# Minibinder mutations at a strand edge of CheD

The binder covers a patch made mostly of β-strands on the probable chemoreceptor glutamine deamidase CheD from Pseudomonadota. This surface offers an exposed strand edge and a mix of hydrophobic and charged side chains. The 67-residue minibinder lays its third strand along that edge, with its first helix alongside.

Target sequence: MNRHRPHSHRSKPASTQDQPDSVRRYRDPRFDAIAVKVFPGEHYVTSNPDEMLVTILGSCVAACIRDPLAKVGGMNHFMLPEAGGSGWDTASDSMRYGNVAMERLINDILVRGGMRQRLEIKVFGGGNVMKSTANIGHRNADFVEEYLAAESLPIAARHLRGHLPRRVHYFPITGRVMLLELARTEQEAVVRLERDYKSKIQVEPVAGSAELF

Starting binder: SITVRPGEVTLEEIITGDNPSEVKERWIRRAKRILRQRGVDTEDADIQALTELRPDGTKRLRVTVRK

This is the structural model for those sequences.
């Protein structure tokens, strides 16, 4: 029997719940809700019906997942690192990053009383906003759809691909989504943020050398 | 519904069964025609699309074209 060591020490995308509240949380009177920003590489899970999760997606994807009976849900925000770059030698290494992002969100929901067979899943993003020949956004969209199909988890709603950034407003307890396609004038700011995120995850070693705290 | 203001046209409706991207593109073209008929240059116009995904599988789509 090959004994698997626990991966509790492995570096992984930071949970939004480890961030200072004053930077990421604000009351949004337009929705009569507490807006909680989910930054790239993070996820956030809640049972608070007053919380609305917000993220901005260019080529990145977000999965919005809830258990409507247990009244718990959350959202992630990620992209795949480029295969063959520093720390990511193969396509399977890149997909492992995406698997972890999905697993962390789903497992956090399950630990809080969710059940896999009740999960309602909605997916967004994956736009070709960087205009690269690699079409990283479509690759990210393909990943999330293929992951959920392989796990036999049906997608209740999707808004993927295209050429414009999106702002997602997700109410985890009710499942409501308000999705805004951003104007072309806002696209450059989103692209800059995504390039910064891509650069950070691209240099992360795969073989467990340096860890993000 | 269609709302027309100086330099701005908004179309909003609940849609069912159709590809939202195709509806959005048709509505953008319609909004641009309305602006052009009113003498507004639509080159580089800002386009915003807001979609509410409803539990019954319908969507409320709002498209705004603004110069």
């Amino acid at each position: 029997m090959n004994r698997h060591r626990p991966h509790s020490h492995r570096s992984k995308p930071a949970s939004t719940q480890d961030q200072p509240d004053s930077v990421r949380r604000y009351r949004d009177p337009r929705f009569d809700a507490i807006a909680v920003k989910v930054f790239p590489g993070e996820h956030y899970v809640t049972s608070n019906p007053d919380e609305m999760l917000v993220t901005i997606l260019g080529s990145c994807v977000a999965a919005c997942i809830r258990d409507p009976l247990a009244k718990v849900g959350g959202m992630n925000h990620f992209m795949l690192p480029e295969a063959g770059g520093s720390g990511w030698d193969t396509a399977s290494d890149s997909m492992r990053y995406g698997n972890v992002a999905m697993e962390r969100l789903i497992n956090d929901i399950l630990v809080r009383g969710g059940m896999r067979q009740r999960l309602e899943i909605k997916v967004f993003g994956g736009g070709n906003v960087m205009k690269s020949t690699a079409n990283i956004g479509h690759r990210n969209a393909d990943f999330v759809e293929e992951y959920l199909a392989a796990e036999s988890l049906p997608i209740a709603a999707r808004h993927l691909r295209g050429h414009l950034p999106r702002r997602v407003h997700y109410f985890p307890i009710t499942g409501r989504v308000m999705l805004l396609e951003l104007a072309r004038t806002e696209q450059e700011a989103v692209v800059r943020l995504e390039r910064d995120y891509k650069s950070k995850i691209q240099v992360e070693p795969v073989a467990g050398s340096a860890e993000l705290f | 519904s269609i709302t027309v203001r100086p330099g701005e046209v908004t179309l909003e409706e609940i849609i069912t069964g159709d590809n939202p991207s195709e509806v959005k593109e048709r509505w953008i073209r319609r909004a641009k025609r309305i602006l052009r008929q009113r003498g507004v240059d639509t080159e580089d116009a800002d386009i915003q699309a807001l979609t509410e995904l409803r539990p019954d599988g319908t969507k409320r789509l709002r498209v705004t074209v603004r110069k």

All structures and outcomes here are computed predictions, with no laboratory measurement behind them. Each round mutates the template, the best design so far, and is judged against it.

## 1. Position 51

T to V at position 51 ranks lower than the starting template. Binder T51, in the third strand, makes a backbone hydrogen bond with target L179, whereas the mutant cannot be placed reliably on CheD. Valine has nearly the same shape as threonine, which suggests that the hydroxyl matters, although the backbone contact does not explain why.

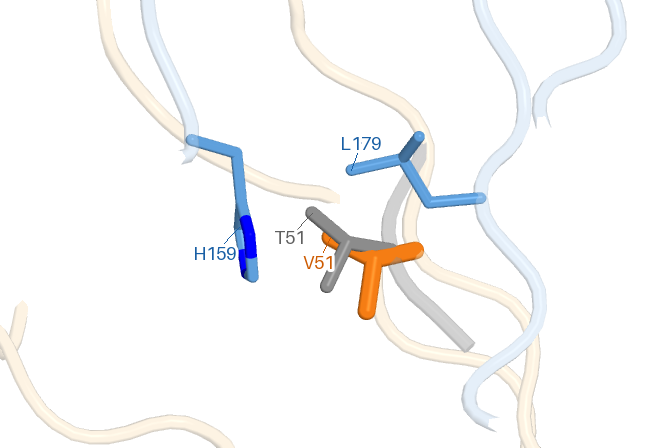
T to V at position 51, with the old side chain gray, the new one orange, and target H159 and L179 blue. Throughout, dashed lines are the polar contacts of just the one model drawn; the discussion ignores those that don't recur across predictions.

## 2. Position 53

With L to P at position 53, predicted affinity falls. Binder L53, also in the third strand, rests against target F124 and V177 and shares a backbone hydrogen bond with V177. No convincing complex emerges with proline, which lacks an amide hydrogen and probably disrupts the strand pairing.

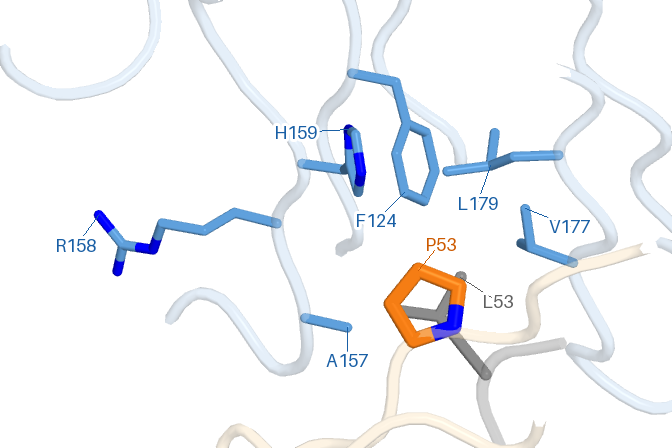
L to P at position 53, shown with target F124, A157, V177 and L179.

## 3. Position 21

S to D at position 21 outperforms the template in silico by a wide margin. Binder S21, in the first helix, has no consistent partner, but D21 hydrogen-bonds to target H159. Binder P55, in a loop, also gains a contact with target R176. The new bond plausibly anchors the helix well enough to outweigh the nearby negative charge of target E181. D21 is carried forward.

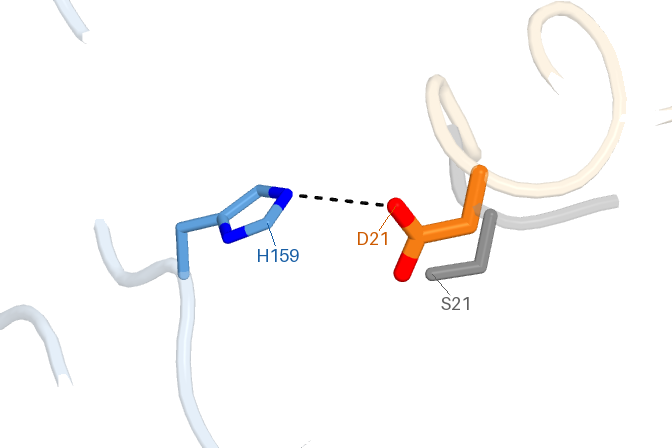
S to D at position 21, shown with target H159.

## 4. Position 53

L to D at position 53 is predicted to be severely damaging. The aspartate keeps the backbone bond to target V177 and forms a salt bridge with target K122, but gives up leucine's packing against F124 and V177. An ion pair appears to be poor compensation for covering this hydrophobic patch.

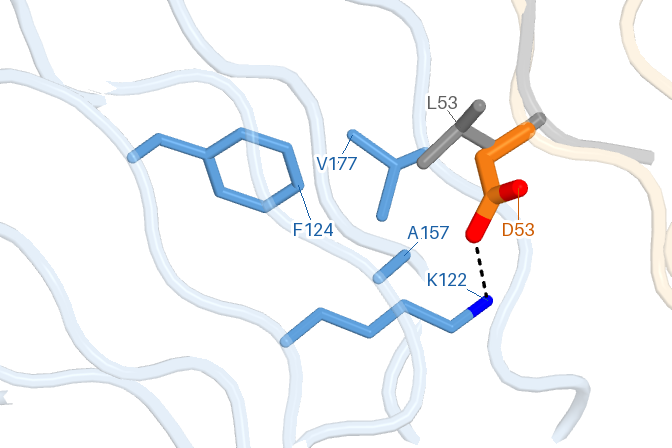
L to D at position 53, shown with target K122, F124, A157 and V177.

## 5. Position 24

Predicted affinity falls sharply with K to R at position 24. Binder K24 reaches from the first helix to form a salt bridge with target E181, while the arginine variant has no dependable binding mode. Since the charge is conserved, the broader guanidinium group may simply fit this spot less well.

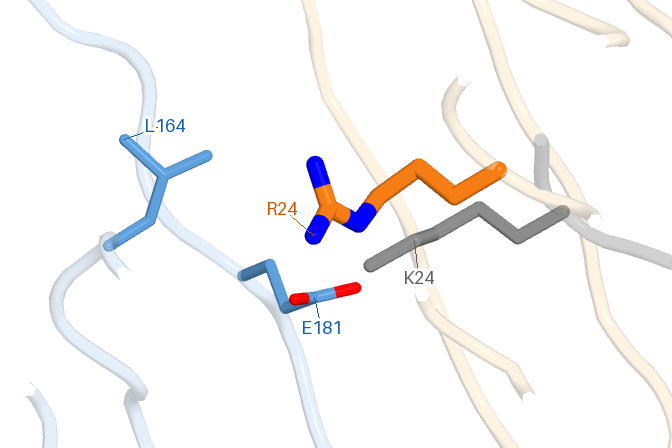
K to R at position 24, shown with target L164 and E181.

## 6. Positions 49 and 50

Together, A to L at position 49 and L to F at position 50 rank far lower. In the template's third strand, A49 touches target E181 and pairs with its backbone, and L50 lies against target M178 and L180. The double mutant's placement is uncertain. Added bulk may crowd the strand, but neither mutation can be blamed individually.

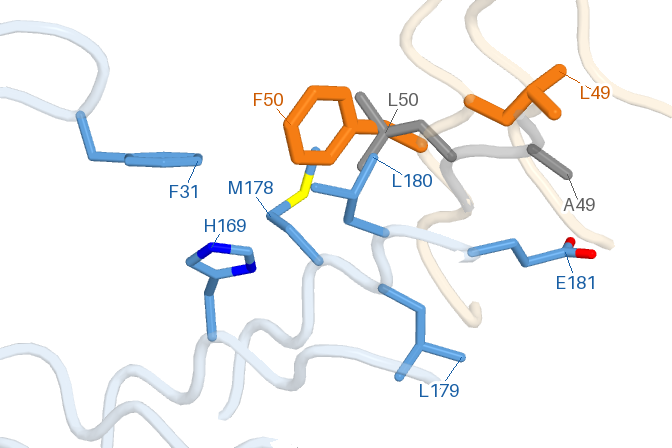
A to L at position 49 and L to F at position 50, shown with target M178, L179, L180 and E181.

## 7. Position 51

T to V at position 51, now on the template carrying D21, underperforms heavily in silico. T51 pairs with the backbone of target L179 as before, and valine again leaves the complex ill-defined. The added helix contact evidently does not make the threonine dispensable.

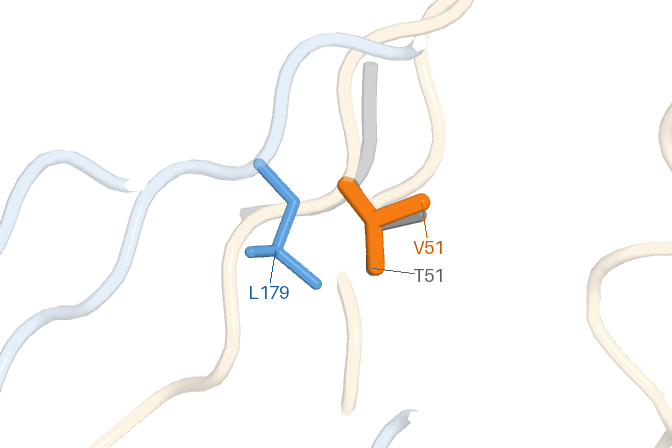
T to V at position 51, shown with target L179.

## 8. Positions 52 and 55

Combining E to M at position 52 with P to Q at position 55 is predicted to be very damaging. Binder E52, in the third strand, forms a salt bridge with target R176 and touches M178, while P55 leans on the same arginine. The mutant finds no reliable position on the target. Changing two partners of R176 is a plausible cause, though their shares cannot be separated.

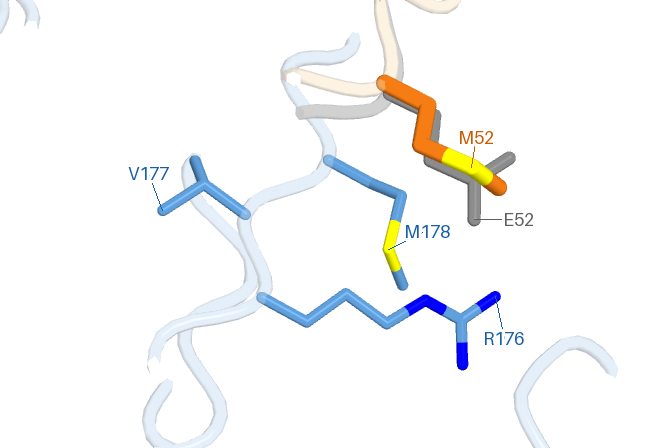
E to M at position 52, shown with target R176, V177 and M178.

## 9. Position 52

E to W at position 52 ranks far lower than the template. The binder shifts, and instead of glutamate's contacts with target R176 and M178, the tryptophan lies against H159, L179 and E181, hydrogen-bonding to H159 and E181. Binder A49 also loses its packing against E181. The new contacts seem not to repay the loss of the salt bridge and the original alignment.

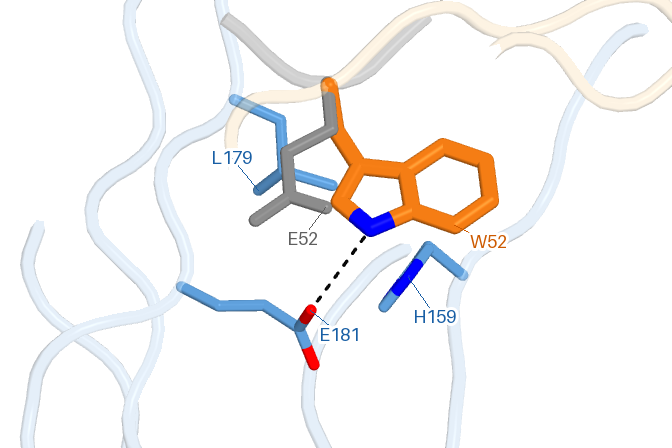
E to W at position 52, with the old binder laid onto the new pose and target H159, L179 and E181 drawn.

## 10. Position 53

L to E at position 53 brings a steep fall in predicted affinity. Where leucine covers target F124 and V177, glutamate yields no trustworthy bound structure. Like the aspartate result, this suggests that a carboxylate is unsuited to the nonpolar patch, even on a longer side chain.

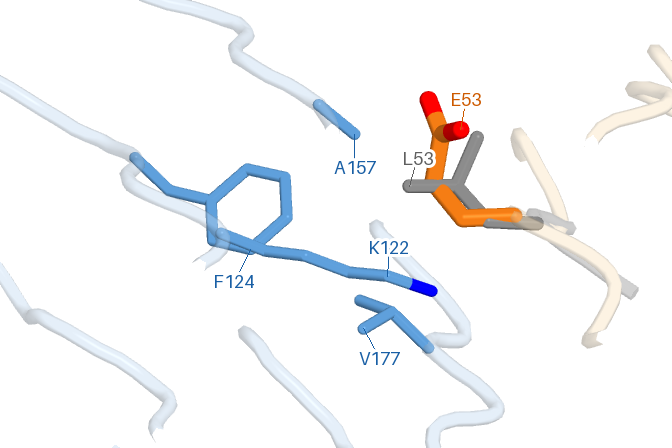
L to E at position 53, shown with target K122, F124, A157 and V177.

## 11. Positions 46 and 49

The pair D to S at position 46 and A to L at position 49 strongly underperforms in silico. Binder D46, early in the third strand, only grazes target A183, and S46 has no lasting contact. L49 retains alanine's backbone bond and packing with target E181. Meanwhile, binder D21 loses its hydrogen bond to H159 and its proximity to E181. Losing that bond may explain the drop, but either mutation could be responsible.

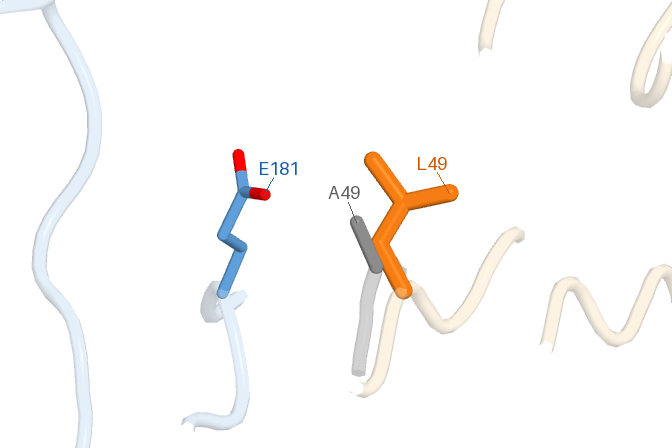
A to L at position 49, shown with target E181.

## 12. Position 49

A to R at position 49 is predicted to be advantageous, and R49 enters the template. Arginine makes the same backbone bond and packing with target E181 as alanine, so the contacts alone do not explain the gain. Its positive charge may help where E181 and binder D21 lie close together. Size alone now looks an unlikely explanation for any harm done by leucine here.

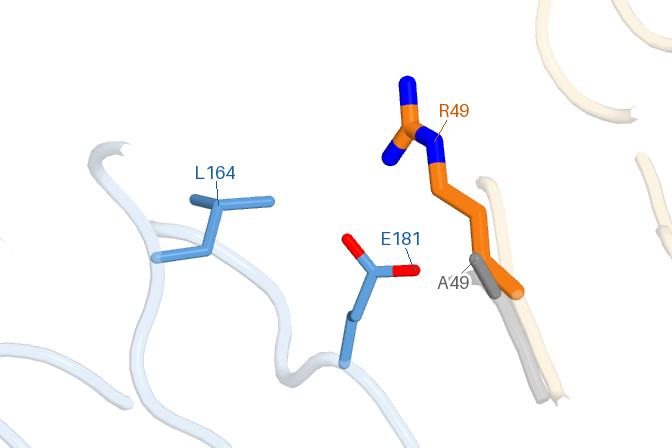
A to R at position 49, shown with target L164 and E181.

## 13. Positions 5 and 53

With R to K at position 5 and L to Y at position 53, predicted affinity rises. Position 5, in the binder's first strand, has no stable target contact with either residue. Y53 keeps leucine's contacts with target F124 and V177, including the backbone bond, and also reaches A157 and L179. Broader hydrophobic coverage could explain the gain, though this round alone cannot assign the credit. Both mutations are carried forward.

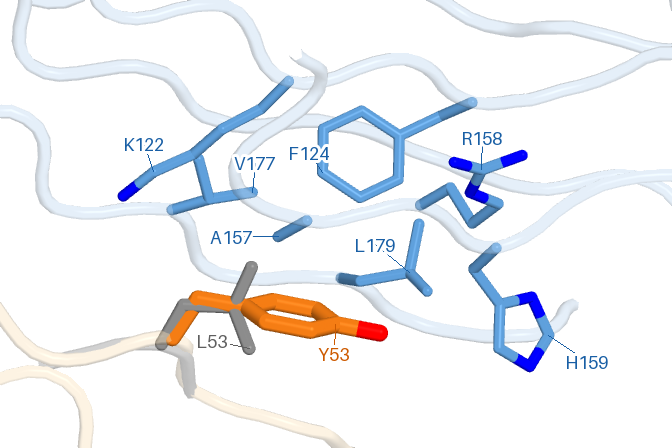
L to Y at position 53, shown with target F124, A157, V177 and L179.

## 14. Position 53

Y to L at position 53 ranks lower, so the template keeps tyrosine. Leucine still meets target F124 and V177 but falls short of A157 and L179. Binder L50 also loses touch with target L180, and binder R60 comes near the like-charged target R176. Because K5 stays in place, this comparison isolates a benefit from Y53, probably through the wider reach of its ring.

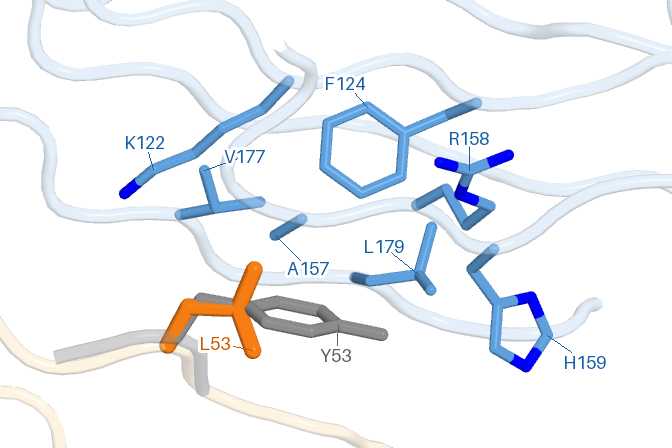
Y to L at position 53, shown with target F124, A157, V177 and L179.

## 15. Positions 51 and 52

T to Y at position 51 with E to T at position 52 underperforms in silico. Y51 keeps the backbone bond to target L179 and adds packing against H159, L179 and E181. T52 loses glutamate's salt bridge and only brushes target R176, V177 and M178. Binder D21 also loses its bond to H159, and Y53 its contact with L179. The new ring may compete with those binder residues, but its effect cannot be separated from that of the missing salt bridge.

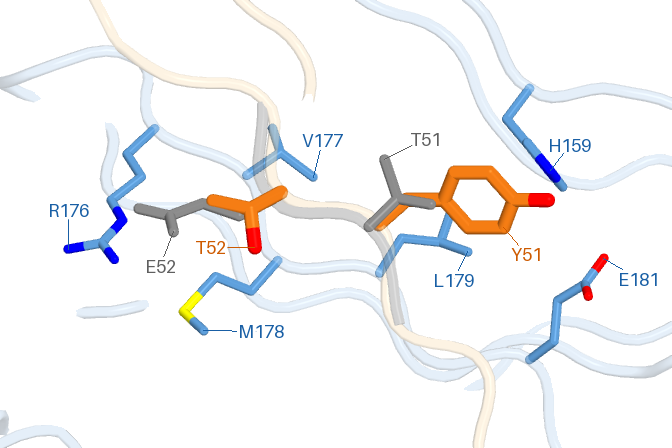
T to Y at position 51 and E to T at position 52, shown with target H159, R176, M178, L179 and E181.

## The best design

The template from round 13 is the best overall and ranks far higher than the start. It carries R to K at position 5, S to D at position 21, A to R at position 49 and L to Y at position 53, and its interface is predicted with confidence.

Final binder: SITVKPGEVTLEEIITGDNPDEVKERWIRRAKRILRQRGVDTEDADIQRLTEYRPDGTKRLRVTVRK

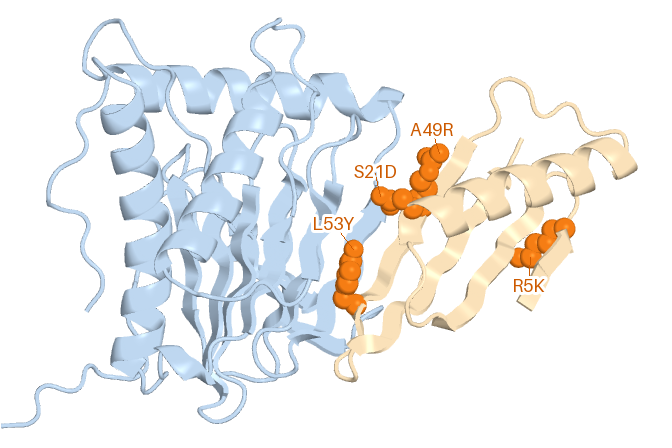
The final complex, with the target pale blue, the binder pale orange and the side chains that differ from the start as orange spheres.

## What CheD wants from a binder

The predictions favor a strand whose positions 49, 51 and 53 pair with the backbone of target E181, L179 and V177. Position 53 does best with a large ring, tyrosine, spread over target F124, A157, V177 and L179. Arginine is preferred to alanine at position 49, and threonine to valine at position 51. Between them, the best design keeps hydrophobic L50 against target M178 and L180, and acidic E52 against target R176, with binder Q48 and P55 adding packing at either end. On the helix, the predictions favor aspartate at position 21 for target H159 and lysine at position 24 for target E181.

They disfavor proline or an acid at position 53, tryptophan at position 52, and even the conservative valine at position 51 and arginine at position 24. The lower-ranked double mutations, including both with leucine at position 49, warn only against those combinations. Throughout, extra contacts appear to help when the strand pairing, hydrophobic coverage and existing polar partners all stay intact.